# Design review: a minibinder against methylated-DNA--protein-cysteine methyltransferase

## The starting design and how it sits

The starting design is a helical minibinder of 70 residues that lays its first two helices against a methylated-DNA--protein-cysteine methyltransferase, a DNA repair protein, from the Bacteroidota/Chlorobiota group. All structures and binding outcomes here are computed, and none has been measured.

Target sequence: MISTSYFNSPVGTLFLGANEEGVVFVEFASESDRAAQQARLRKKLKDEFIEGTNPHLAKLEVQLSSYFAGKLKKFDLPLKLNGTDFQKKVWNSLLDIPFGETRSYGDQAKAIGKPSAVRAVANANGDNLISIVIPCHRVIGSDGSLTGYGGGLPNKQWLLNHEKQNF

Starting binder sequence: MAPTEEEMVEHLARMRKLLAEIGFSEERRDAMLQKVLRKVNRGEMSKADVEALIRELEELAEERRRERGQ

Here is the predicted structure of the unmutated complex.
Amino acid sequence: MISTSYFNSPVGTLFLGANEEGVVFVEFASESDRAAQQARLRKKLKDEFIEGTNPHLAKLEVQLSSYFAGKLKKFDLPLKLNGTDFQKKVWNSLLDIPFGETRSYGDQAKAIGKPSAVRAVANANGDNLISIVIPCHRVIGSDGSLTGYGGGLPNKQWLLNHEKQNF
Amino acid sequence: MAPTEEEMVEHLARMRKLLAEIGFSEERRDAMLQKVLRKVNRGEMSKADVEALIRELEELAEERRRERGQ
């Protein structure tokens, strides 16, 4: 059972989910079909959603508010990762990228001990279900290009500018 | 004096439960909780202000329970 809520932010509405173990997702809410988005997430996670109270969801909301206010630089939340062993390795490596810093996809591949796996690392970044808290927005091309982001490039740029301005 | 993170987590959980009990829509609950968080982060609401808001919500929830019990 995953407790859910919507969170309005400077990067649009976020769809949040947490279970008894921790935060399960932070997704950019669908602008066109939230019900379809929820159905896809329920199927992927093999779990049901309920609007309700959850200590992890409440903590996530407080920390997100503090992050967007420029006051929180490091999230401190239990996370429940759903993915392959390789995906989890990649996502955990993202957590080491400090607020206001960036890394290249090559840096990331090297950090996990697989320097030739740049494309696979980029794909795993794109599969990140816990946006912002697992900071895949902090990974950019070696030439400084943003390349891609699940929430769209304007939101990626906004997050990077936000962190630079509040560092 | 501003609430601590732990106090805010407890307060949000309480407010969310009370707002649901009062009958606020999901959208209105989210908007109200976010407004409180923004004001606290800006220094516009103290710990006492948040606690006073919770007492107001408790009174509204009690009124709603009486209405449903009748």

On binder helix 1, E5, M8 and V9 rest on the target helix that carries A58, K59, V62 and Q63, while R16 reaches target T53 and E61. On binder helix 2, E26 lies against target E51, D30 sits near target E61, and Q34 hydrogen-bonds to the backbone of target strand residues Y6 and N8. Farther along, binder L37 and N41 meet the target helix around S65.

Each variant is compared with its parent, the best design up to that point.

## Helix 1 along the target helix and loop

R16Y replaces the binder arginine that lies against target T53 and forms a salt bridge with target E61. The variant is expected to be a weaker binder than the parent. It has no reliable modelled placement, so its contacts are unknown, but a neutral ring cannot supply the charge pairing, which may explain the loss.

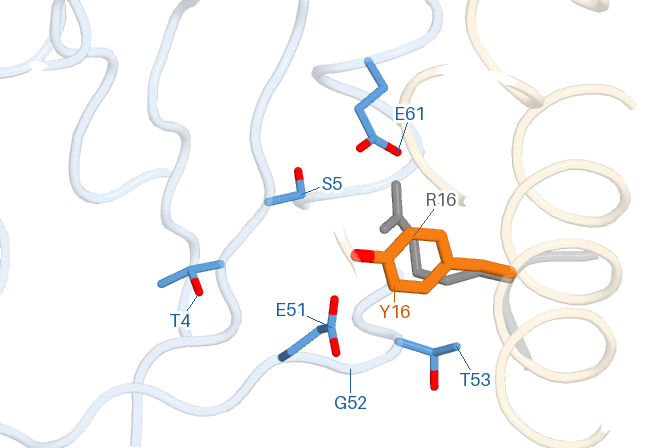
R16Y laid onto the parent's pose near target T53 and E61, with the old side chain gray, the new one orange and target residues blue. The close-ups each come from a single predicted structure, whose polar contacts are dashed; the description keeps to bonds found in a majority of the models.

V9A shortens a binder valine nestled against target A58, K59 and V62. A weaker binder is expected, and the bound arrangement is uncertain. Alanine probably leaves too little nonpolar surface to cover this stretch of the target helix.

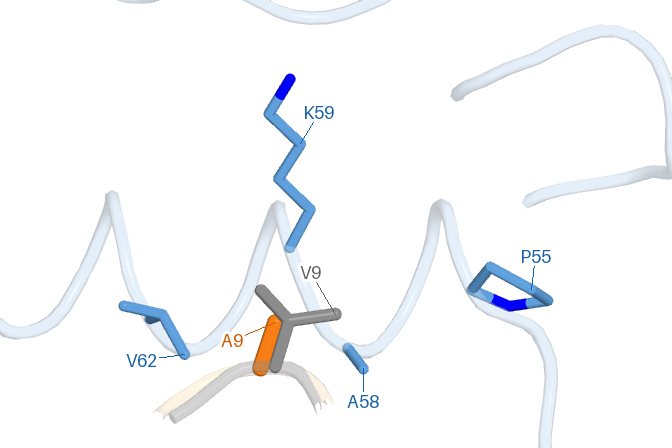
V9A laid onto the parent's pose, with target P55, A58, K59 and V62.

R16A trims the binder arginine beside target T53 and E61 to a methyl group. This too is expected to be a weaker binder, with no dependable pose. Since both a large and a small neutral residue fall short, arginine's charge and reach seem to matter more than bulk.

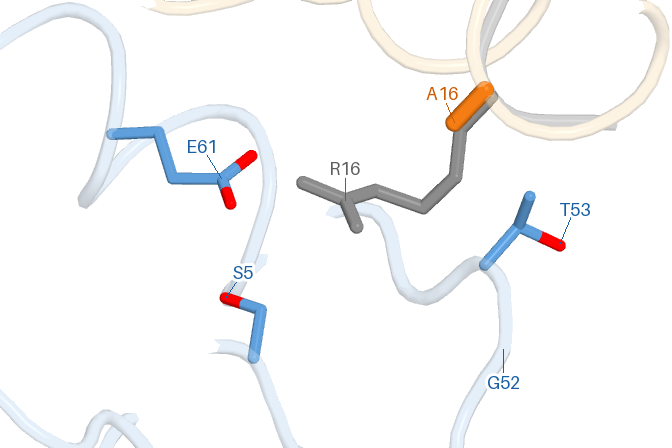
R16A laid onto the parent's pose, with target S5, G52, T53 and E61.

## Helix 2 near target S65 and K71

N41L changes a binder asparagine that hydrogen-bonds to target S65, touches target A69 and makes a backbone hydrogen bond with target K71. The result is expected to be a weaker binder, and its contacts cannot be assigned with confidence. Leucine is similar in size, so the missing polar amide is a plausible cause.

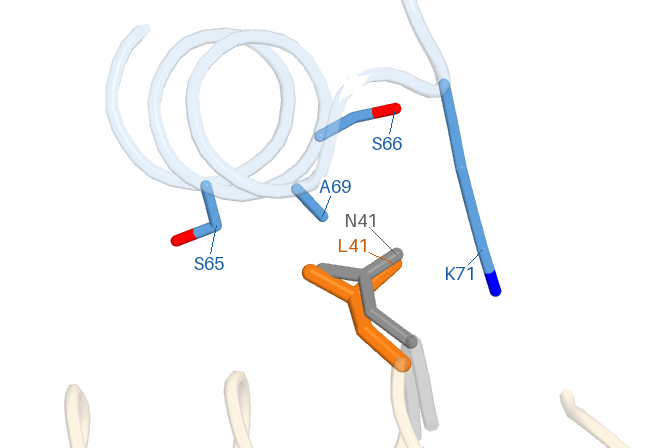
N41L beside target S65, S66, A69 and K71.

N41K puts lysine at the same binder position, in place of the asparagine contacting target S65, A69 and K71. Again the expectation is a weaker binder, without a settled placement. Lysine may be too long to reproduce the amide's hydrogen bonding, and it would bring positive charge near target K71.

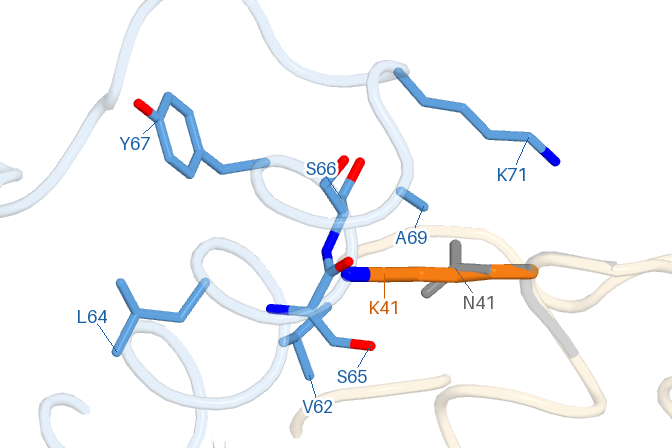
N41K laid onto the parent's pose, near target S65, A69 and K71.

## Helix 2 near target E51 and the strand

E26R reverses the charge of a binder glutamate that rests against target E51. The variant is expected to be a stronger binder and becomes the parent. R26 keeps that contact and adds a salt bridge to E51, so the likely gain is attraction where two acids used to meet. Elsewhere, binder E5 picks up target K59, and binder L37 loses touch with target E61.

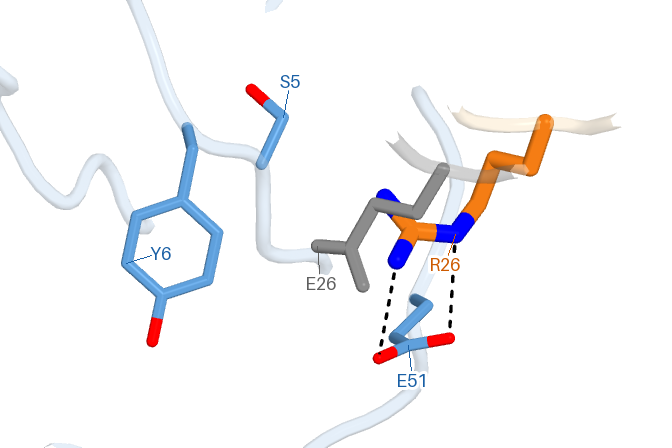
E26R beside target S5, Y6 and E51.

R26K exchanges that binder arginine, paired with target E51, for lysine. The variant is expected to bind about as well as the parent, and R26 stays. K26 hydrogen-bonds to the backbone of target T4, while binder R29 takes up a salt bridge with E51. Binder D30 also gains contact with target S5 and a hydrogen bond to the backbone of target Y6. The region appears to accept either positive residue, perhaps because neighbors can share the work.

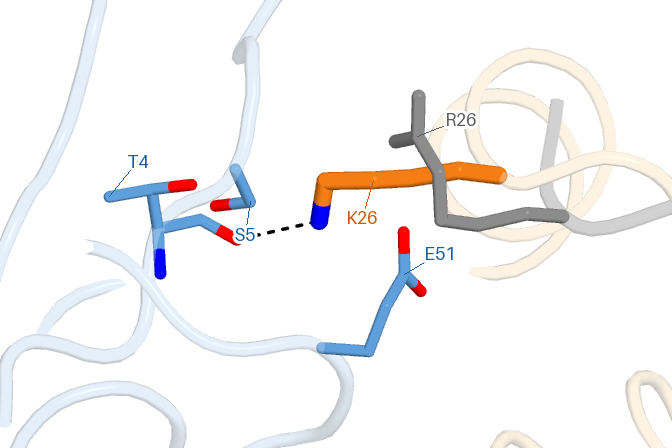
R26K beside target T4, S5 and E51.

## Contacts around target E61, V62 and Q63

R16Y, now on the parent carrying E26R, removes the binder arginine that meets target T53 and E61. It is expected to be a much weaker binder, and no trustworthy pose emerges. The charge pair at binder position 26 apparently cannot stand in for the one at position 16.

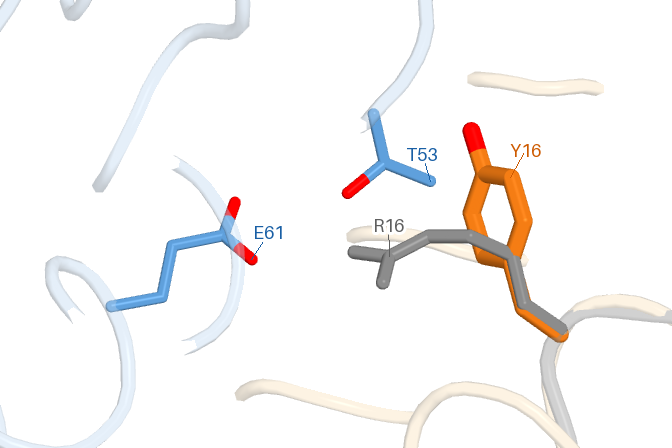
R16Y laid onto the parent's pose, with target T53 and E61.

E5N alters a binder glutamate that touches target K59 and Q63 and hydrogen-bonds to the latter. A much weaker binder is expected, with its placement unresolved. The shorter, neutral asparagine may fail to reach Q63 and would give up any charge attraction to K59, though this variant cannot separate those effects.

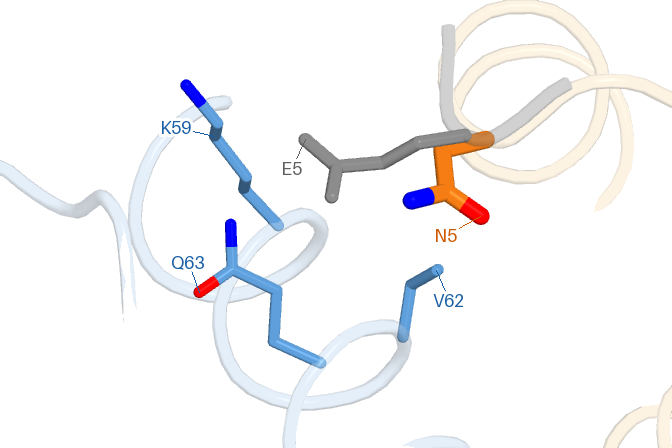
E5N beside target K59, V62 and Q63.

L37V shortens the binder leucine lying on target V62 and S65. Although the chemistry is similar, this is expected to be a much weaker binder. There are no reliable contacts to inspect. Valine branches closer to the backbone and favors helices less, so it may fall short of the target surface or unsettle helix 2.

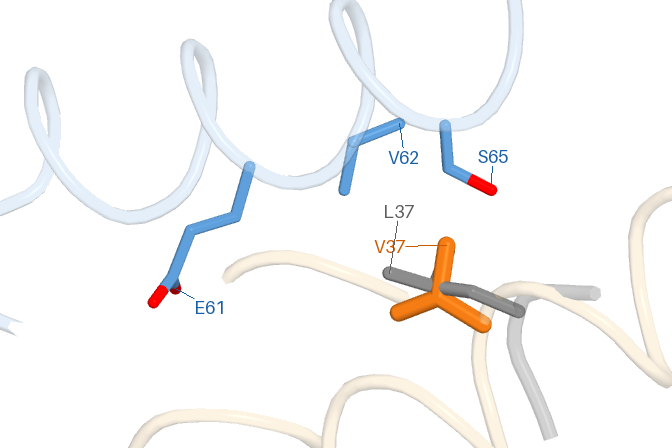
L37V beside target E61, V62 and S65.

L12V makes the same substitution at a binder leucine that only grazes target V62. Here a stronger binder is expected, and the change joins E26R in the parent. V12 settles against target A58. Binder R16 gains contact with target G52, and binder R26 hydrogen-bonds to target T4 and touches target Y6, while binder E5 lets go of target K59. These scattered shifts suggest that the smaller side chain lets the helices seat more favorably.

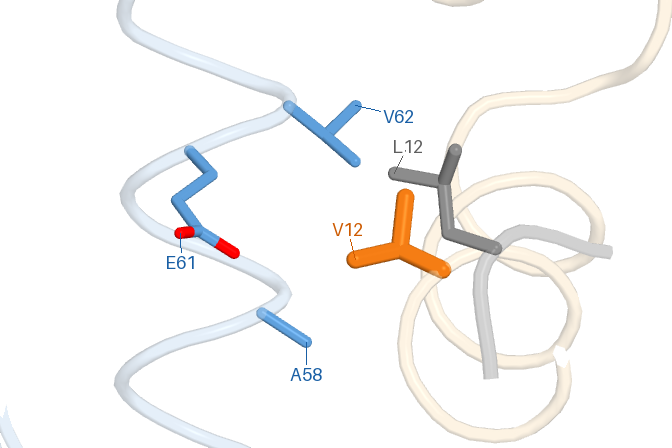
L12V beside target A58, E61 and V62.

## Positions off the contact surface

E62A changes a glutamate on binder helix 3 that has no steady contact with the target. Binding is expected to be essentially unchanged, and the parent stays. The alanine makes no lasting contact either. Binder Q34 loses its packing against target N8, at no evident cost.

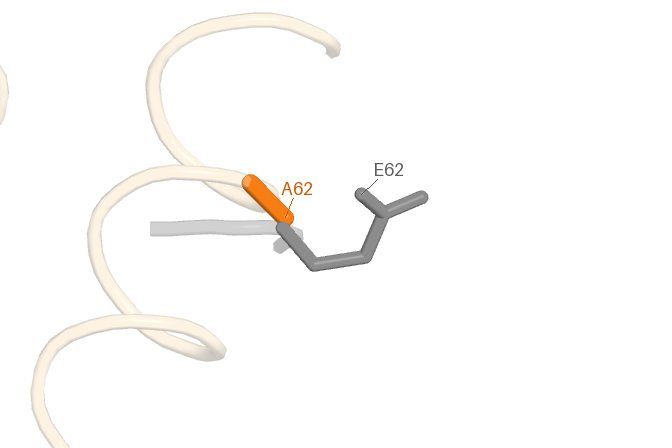
E62A on the binder, with no target residue close enough to draw.

R14H replaces an arginine on binder helix 1 that does not consistently reach the target. The variant is expected to be a comparable binder and is not carried forward. Histidine also stays out of the interface, which probably explains the indifference.

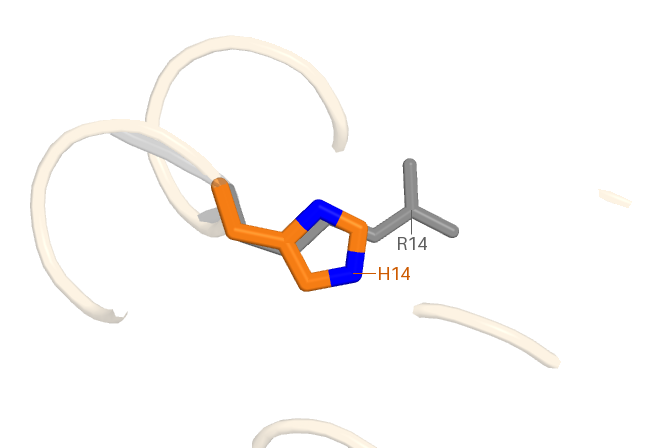
R14H on the binder, with no target residue within drawing range.

## The target surface from T53 to S65

A13M lengthens a binder alanine that just brushes target T53 and A58. The variant is expected to be a much stronger binder, and it becomes the parent, retaining E26R and L12V. M13 lies across target T53, N54, P55 and A58, where the loop enters the helix. Its flexible, nonpolar side chain likely fills space that alanine leaves open.

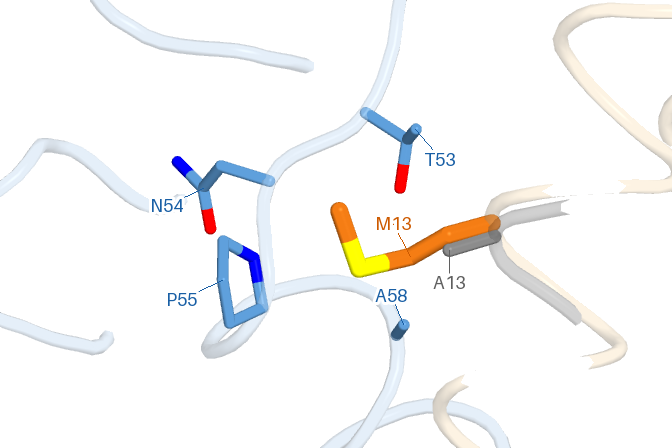
A13M beside target T53, N54, P55 and A58.

L37Q puts an amide in place of the binder leucine, which in this parent touches target E61, V62 and S65. The expected result is a weaker binder, so L37 stays. Q37 still contacts V62 and S65 and hydrogen-bonds to the V62 backbone. Binder N41 gains a hydrogen bond to the backbone of target S65, while binder D30 loses contact with target S5. Together with L37V, this suggests that the site needs both leucine's reach and its nonpolar character, and that added hydrogen bonds do not compensate.

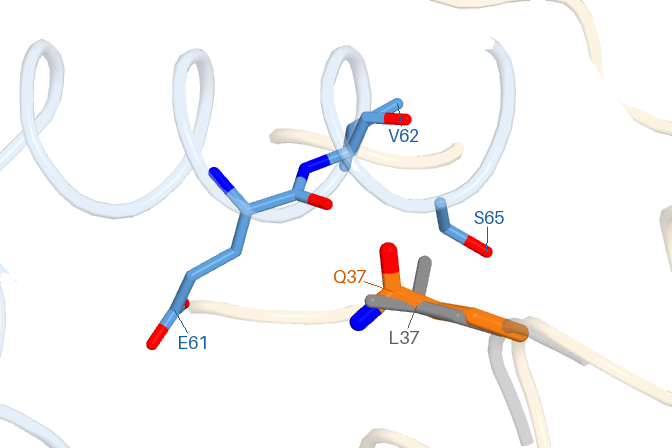
L37Q beside target E61, V62 and S65.

V12D substitutes aspartate for the binder valine resting on target A58. It is expected to be a much weaker binder, and V12 is kept. D12 still touches A58 but places a negative charge close to target E61. Repulsion and the cost of partly burying a carboxylate are the likely reasons.

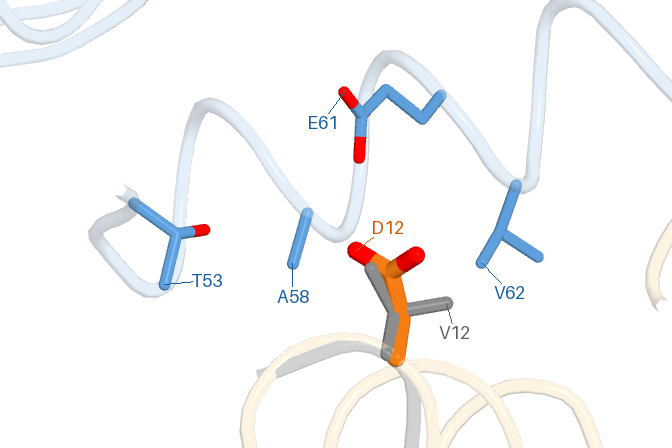
V12D beside target T53, A58, E61 and V62.

## The interface as a whole

The best design overall is L12V+A13M+E26R. It is expected to be a much stronger binder than the starting design, and its interface is predicted with confidence.

Final binder sequence: MAPTEEEMVEHVMRMRKLLAEIGFSRERRDAMLQKVLRKVNRGEMSKADVEALIRELEELAEERRRERGQ

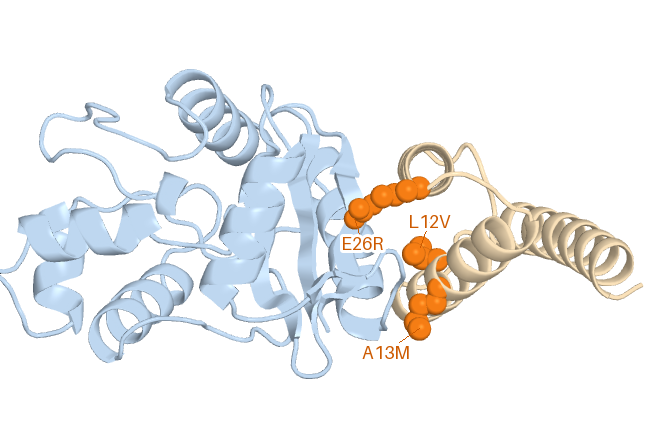
The whole final complex, with the target pale blue, the binder pale orange and the side chains changed by L12V+A13M+E26R as orange spheres.

The predictions favor a closely fitted nonpolar center, with binder M8, V9, V12, M13 and L37 covering the target around P55, A58 and V62. The preferred size depends on the position: valine over leucine at 12, leucine over valine at 37, valine over alanine at 9, and methionine over alanine at 13.

Around that center, they favor positive side chains facing the target's acids: binder R16 for target E61, and arginine or lysine at binder position 26 near target E51, which binder R29 also engages. At the ends of the patch they favor binder E5 for target Q63 and binder N41 for target S65. Binder D30 and Q34 hydrogen-bond to the target strand's backbone, although they, like M8 and R29, are untested by substitution. The changes at binder positions 14 and 62 make little predicted difference.

On the binder, the predictions argue against an acid at 12 or 26, a neutral replacement at 16, shortening at 5, 9 or 37, glutamine at 37, and leucine or lysine in place of the compact amide at 41.